# Side-chain changes in a nanobody directed at a fungal acyl-CoA-binding protein

The site on this acyl-CoA-binding protein from Dothideomycetes posed a problem of mixed chemistry. Its helices presented leucines and tyrosines among several lysines, with acidic residues in nearby loops, so a binder had to cover nonpolar surface while accommodating charges of both signs.

Target sequence: MTTSFQKAATDVKNLNSQPSNDELLELYGLYKIANGENIENADKPGMFDLKGKAKYNQWQKFVSEGVTKADAEKKYVELVGSLKQKYGFKG

Starting nanobody (VHH): QVQLVESGGGLVQAEGSLRLSCLVSGDVDEDDDIGWYRQAPGKQREFVARIRLFIYYQYADSVRGRFTISKDNSKKTLYLQMGSLQPEDTAVYYCRLEKDGDYWGQGTQVTVSS

The two are predicted to dock like this:
Amino acid sequence: MTTSFQKAATDVKNLNSQPSNDELLELYGLYKIANGENIENADKPGMFDLKGKAKYNQWQKFVSEGVTKADAEKKYVELVGSLKQKYGFKG
Amino acid sequence: QVQLVESGGGLVQAEGSLRLSCLVSGDVDEDDDIGWYRQAPGKQREFVARIRLFIYYQYADSVRGRFTISKDNSKKTLYLQMGSLQPEDTAVYYCRLEKDGDYWGQGTQVTVSS
Repeated sequence: MTTSFQKAATDVKNLNSQPSNDELLELYGLYKIANGENIENADKPGMFDLKGKAKYNQWQKFVSEGVTKADAEKKYVELVGSLKQKYGFKG
Repeated sequence: QVQLVESGGGLVQAEGSLRLSCLVSGDVDEDDDIGWYRQAPGKQREFVARIRLFIYYQYADSVRGRFTISKDNSKKTLYLQMGSLQPEDTAVYYCRLEKDGDYWGQGTQVTVSS
């Protein structure tokens, strides 16, 4: 992982307001790929596990789009940057 | 089967500090939402703090700046460091894990005397 990615993962904790569920799911999917996790090794969510389905589907979406580990790190940093502008960053 | 066991509660004077622990056992992922709630006598259970998708650390406004949530995945333990405690913080504190349902611990009593 790059230093920029690690800083972004720390900074997102200090946003002045909580990102939307969709924004959190995007960060989640990018983080899983950037971290080198293989979705084929992940447990599939149960039939009634709506939160697990949302997480898995977002991660799978990025995998199916061909997002590489390096792409995911860059996208994560960019997304956190935009969230810092949108929600404010603790200063 | 997921089990949550809280500990670390007790009696403390105002302006004091306590650290609560929640030991998590069972089939859980690091990205499951996990947090703390509390219930004072005669009141509804209320949100205190939680970690969302291991990414965002959310706090109730009443505790922001005084409480710090954290977790140690190697010990499967969620923490709540409580500082600048006031009598209004007196409550039973519950650990909550959100997976394919809600899991709650049995709670730990925190009593803040003036």

All structures and effects on binding described here were computed, and are plausible estimates rather than measurements. Residues were numbered sequentially along each chain, not by an antibody scheme.

In the starting model, the binder's CDR2 lay against the nonpolar surface, while acidic residues in CDR1 and CDR3 met target lysines. Each variant carried one mutation and was compared with the working design, the best found up to that point.

## 1. F54->E

F54->E in CDR2 was predicted to strengthen binding. The phenylalanine had rested against target Y28 and Y31, whereas the glutamate made no consistent contact. Its binder neighbor I55, however, gained contact with target L24 and Y31. The benefit may have come from this resettling of the loop, or from adding negative charge near a lysine-rich surface. The mutation entered the working design.

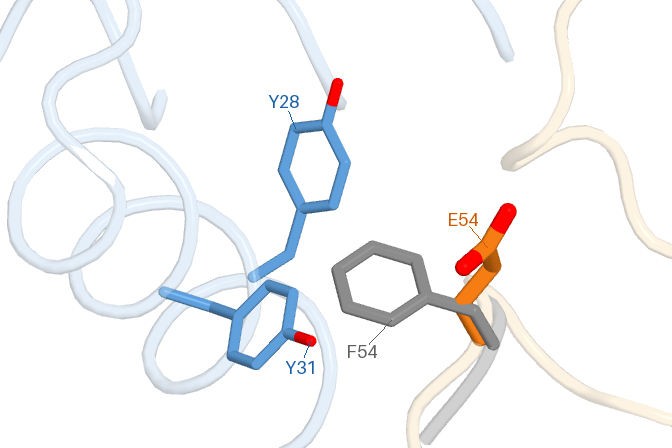
F54->E beside target Y28 and Y31, with the old side chain in gray, the new one in orange and target residues in blue. Only one of the repeated predictions is pictured each time, with dashes for its possible hydrogen bonds; the text counts only contacts that most of the models share.

## 2. D31->F

In CDR1, D31->F was expected to reduce affinity sharply. The aspartate had lain against target Y28, hydrogen-bonded to it, and formed salt bridges with target K32 and K55. The variant could not be placed reliably on the target, plausibly because a bulky, uncharged ring could supply none of those polar interactions. D31 was retained.

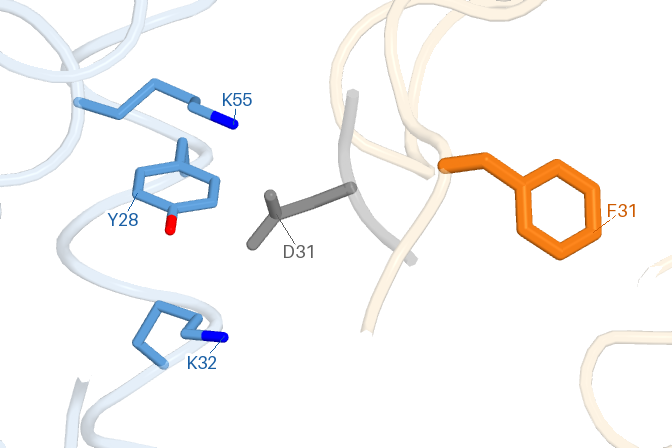
D31->F overlaid on the earlier design's pose, with target Y28, K32 and K55.

## 3. Y56->R

The CDR2 mutation Y56->R came out far behind in the prediction and was discarded. The tyrosine had contacted target K13, Q18 and P19 and hydrogen-bonded to the backbone of target L15 and Q18. With arginine, no dependable binding geometry emerged. Losing the ring and placing a positive charge near target K13 may both have contributed.

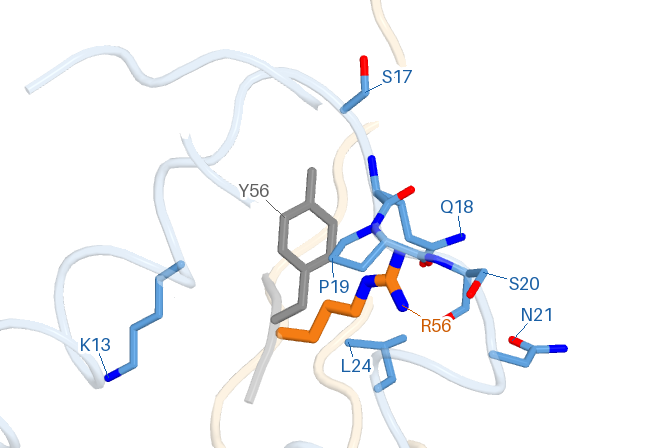
Y56->R superimposed on the earlier design's pose, with target K13, Q18, P19 and nearby residues.

## 4. Y56->F

Y56->F was predicted to weaken binding. Phenylalanine still touched target Q18 and P19, but lost the backbone hydrogen bonds and the contact with target K13. Elsewhere, binder R52 lost a hydrogen bond to target Q18, and binder I55 lost contact with target L24. Because the side chains differ only by a hydroxyl, that group probably helped to seat the loop. Tyrosine was kept.

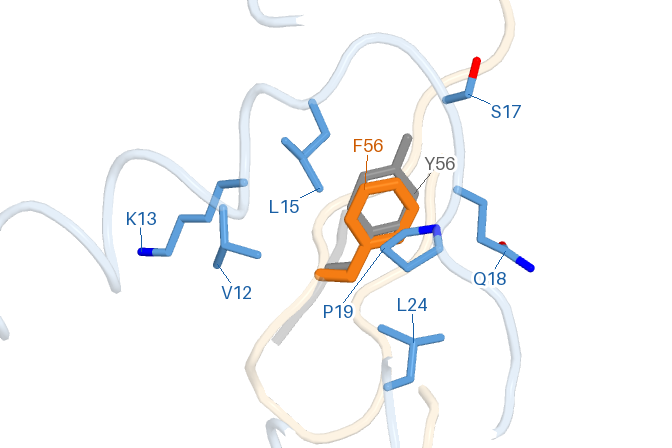
Y56->F among target residues including K13, L15, Q18 and P19.

## 5. Y56->K

A large loss of affinity was expected for Y56->K, which was also set aside. The tyrosine's ring contacts and backbone hydrogen bonds gave way to an uncertain binding arrangement. Together with the arginine and phenylalanine variants, this suggested that an aromatic ring preserved the fit, the hydroxyl improved it, and a flexible cation was poorly suited to the neighborhood of target K13.

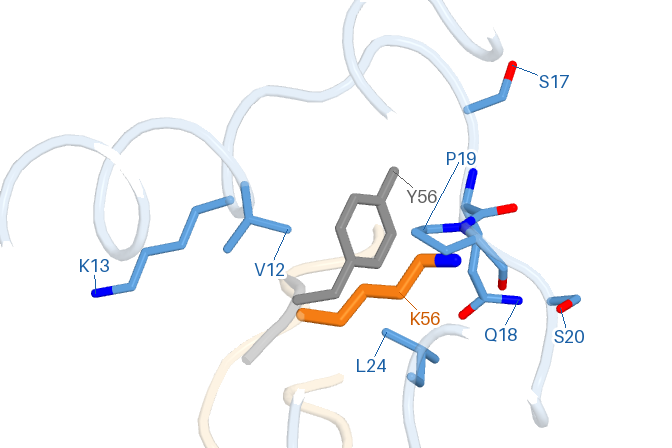
Y56->K overlaid on the earlier design's pose, with target K13, Q18, P19 and their neighbors.

## 6. L53->S

L53->S in CDR2 was expected to hurt binding severely. The leucine had nestled against target L24, Y28 and K55, and the serine variant yielded no trustworthy model of the complex. A short, polar side chain presumably could not cover this patch, where even lysine offers a hydrocarbon stem. L53 stayed in the working design.

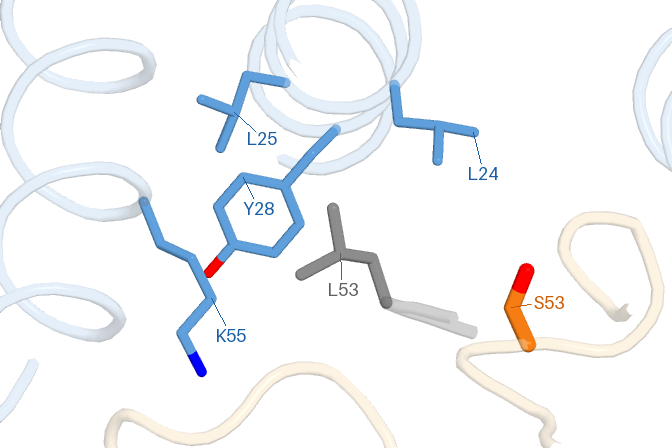
L53->S placed on the earlier design's pose, with target L24, L25, Y28 and K55.

## 7. D31->N

D31->N was predicted to weaken binding greatly and was not adopted. Asparagine is close to aspartate in size and can form hydrogen bonds, but it cannot form the salt bridges that had engaged target K32 and K55. The variant's position on the target was uncertain, suggesting that a side chain of this size needed its negative charge here.

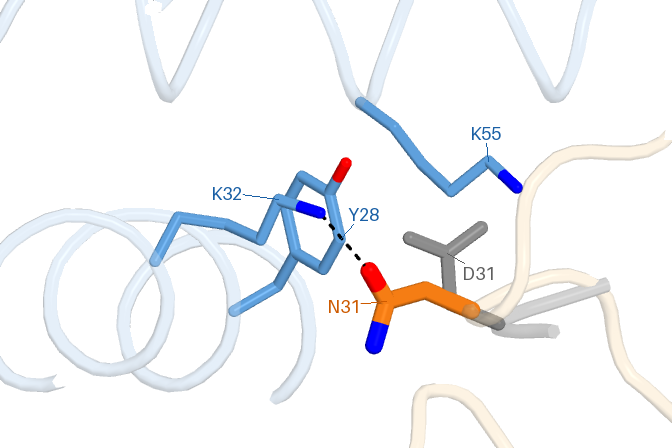
D31->N beside target Y28, K32 and K55.

## 8. Y57->D

Y57->D in CDR2 was expected to enhance affinity. The tyrosine had simply leaned against target K13, whereas the aspartate formed a salt bridge with it. Pairing the lysine with an opposite charge was a plausible source of the gain, and no other contact changes were seen. The working design now carried E54 and D57.

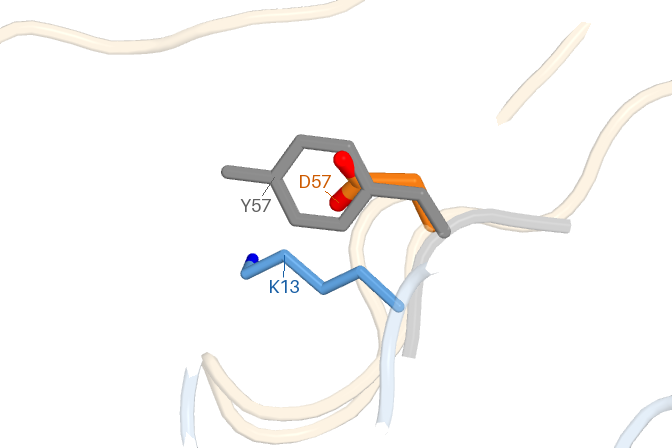
Y57->D next to target K13.

## 9. D31->S

D31->S came out behind in the prediction. Serine kept the contact and hydrogen bond with target Y28, and hydrogen-bonded to target K55 through both side chain and backbone, but the salt bridges with target K32 and K55 disappeared. New contacts elsewhere, including a salt bridge between binder D33 and target K51, apparently did not make up for them. D31 again remained.

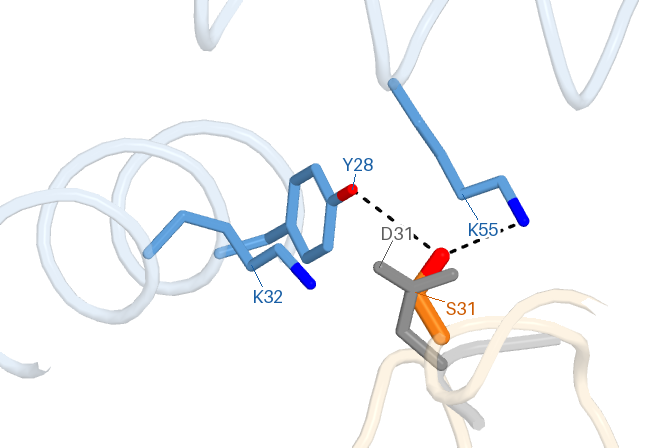
D31->S with target Y28, K32 and K55.

## 10. D100->K

In CDR3, D100->K was expected to reduce affinity substantially and was rejected. The aspartate had sat near target D49, an apparent repulsion that lysine might have turned into attraction, yet the lysine only grazed that residue. Farther away, some contacts formed, but binder D57 lost its salt bridge with target K13, and binder I55 lost contact with target L24 and Y76. The mutation seemed to disturb the wider interface without securing a local charge pair.

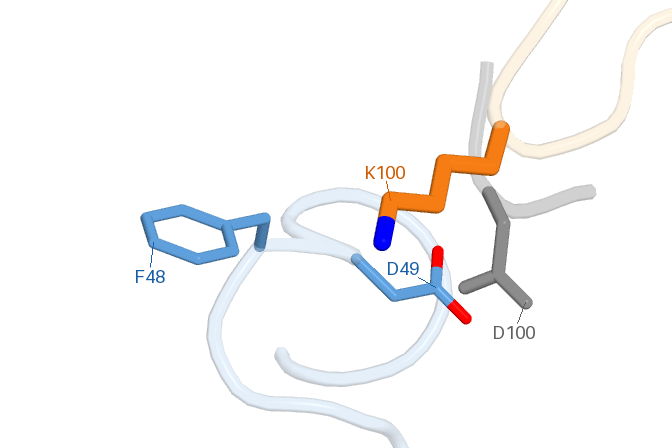
D100->K near target F48 and D49.

## 11. D57->W

D57->W left predicted binding essentially unchanged, so D57 was kept. Tryptophan lay against target K13 in place of the salt bridge, while new salt bridges joined binder D33 to target K51 and binder K99 to target D49. These may have offset the lost charge pair, or the large ring may have suited the lysine equally well. An acid was therefore not the only workable choice here.

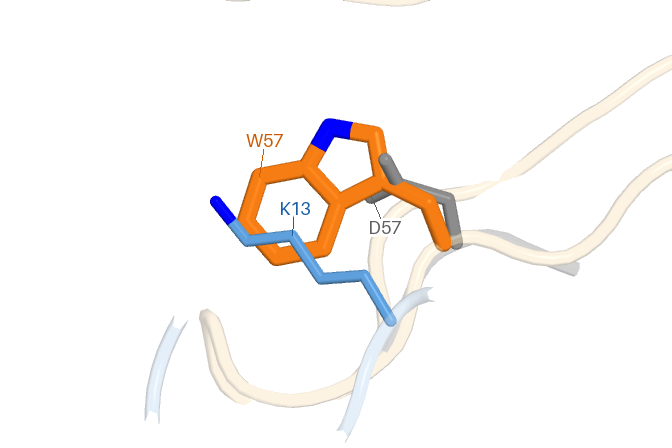
D57->W beside target K13.

## 12. D100->S

The prediction put D100->S far behind the working design, which stayed as it was. Serine removed the negative charge near target D49, but the variant settled into no reliable orientation on the target. The aspartate's local contacts did not explain why it mattered so much.

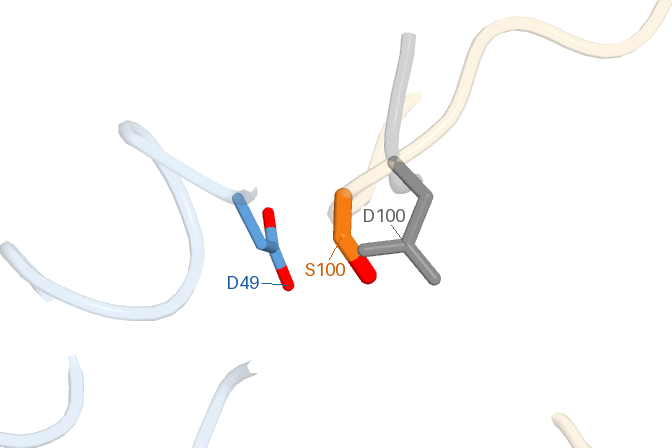
D100->S overlaid on the earlier design's pose, near target D49.

## 13. D31->G

D31->G was expected to help binding and was carried forward. Glycine gave up the aspartate's interactions with target Y28 and K32, and held target K55 only by a backbone hydrogen bond. However, binder D29 now formed a salt bridge with target K55, and binder E54 came into contact with target Y31, although binder E30 approached the similarly charged target E37. Glycine's backbone freedom may have let CDR1 rearrange and bring in another acid, a compensation not seen with serine and perhaps also unavailable to asparagine or phenylalanine.

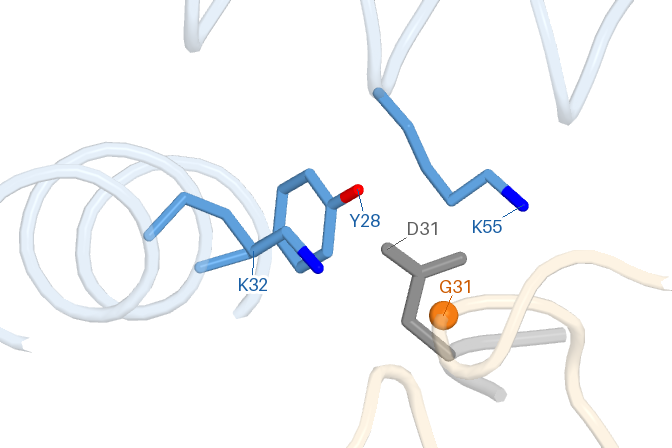
D31->G with target Y28, K32 and K55.

## 14. D100->H

Binding was predicted to weaken markedly with D100->H, and the mutation was dropped. Histidine hydrogen-bonded to target D49, which the aspartate had touched despite their shared charge. Binder Y56 also reached target L24, but the salt bridge from binder D29 to target K55 was lost, as were the contacts of binder R52 with target L24 and binder E54 with target Y31. With lysine and serine also unfavorable, D100 may have supported the loop's shape or the binder's overall charge balance.

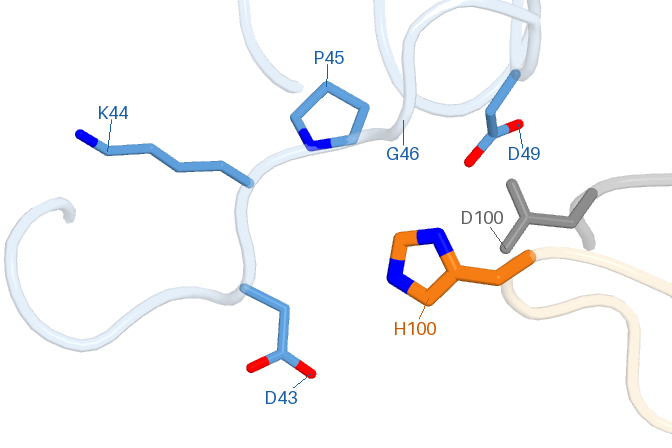
D100->H near target D49 and the loop from D43 to G46.

## 15. I55->W

I55->W in CDR2 was expected to hurt binding badly. The isoleucine had occupied a largely nonpolar pocket lined by target V12, L24, L27, Y28, Y31 and Y76. No credible docked arrangement was obtained with tryptophan, which was probably too large for the space. The working design kept I55.

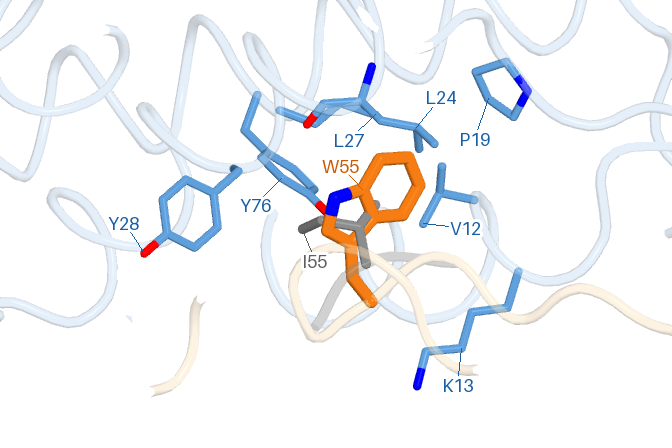
I55->W superimposed on the earlier design's pose, with target residues including V12, L24, L27, Y28 and Y76.

## 16. I55->V

I55->V came out ahead in the prediction and was adopted. Of the pocket residues that isoleucine had touched, the smaller valine retained only target L27 and Y31, but binder Y56 gained contact with target V12 and L24. Removing one carbon may have made room for the neighboring ring to settle closer, consistent with the limited space suggested by tryptophan.

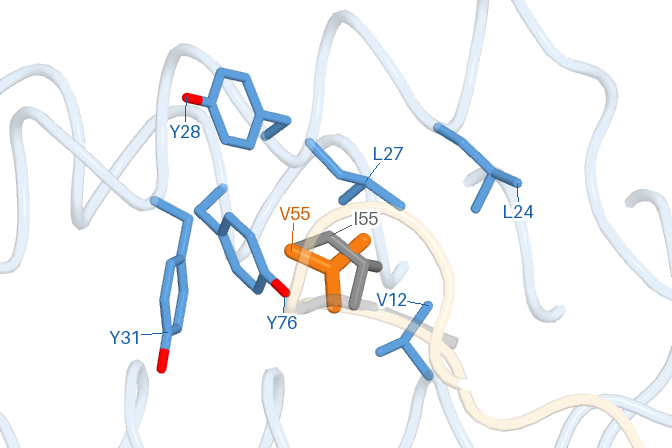
I55->V among target V12, L24, L27, Y28, Y31 and Y76.

## The resulting design and what the target favored

The best design combined D31->G, F54->E, I55->V and Y57->D. It came out far ahead of the starting nanobody in the prediction, and its interface was modelled with confidence.

Final sequence: QVQLVESGGGLVQAEGSLRLSCLVSGDVDEGDDIGWYRQAPGKQREFVARIRLEVYDQYADSVRGRFTISKDNSKKTLYLQMGSLQPEDTAVYYCRLEKDGDYWGQGTQVTVSS

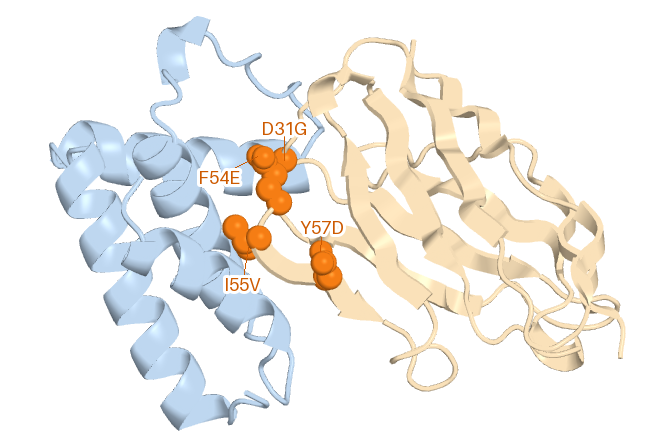
The final complex, with the target in pale blue, the binder in pale orange and side chains that differ from the start as orange spheres.

The predictions favored a closely fitted core in CDR2. Binder position 53 called for a nonpolar side chain such as leucine against target L24, L25 and Y28. Position 55 suited a small branched residue against target L27 and Y31. Position 56 did best with tyrosine, which in the final model lay against target V12, K13, Q18, P19 and L24, although its earlier backbone hydrogen bonds were no longer seen.

Around that core, the predictions favored acids facing the target's lysines. Binder D29 and D32 paired with target K55, binder E54 ultimately with target K32, binder E98 with target K51, and binder D57 with target K13, where tryptophan served about equally well. Binder position 31 did best with glycine, followed by aspartate, and position 100 with aspartate, despite the nearby target D49.

The changes to avoid in the binder, on these predictions, were a small polar residue at 53, a bulky one at 55, a cation or loss of the hydroxyl at 56, an uncharged side chain at 31, and replacement of D100 merely to relieve an apparent repulsion.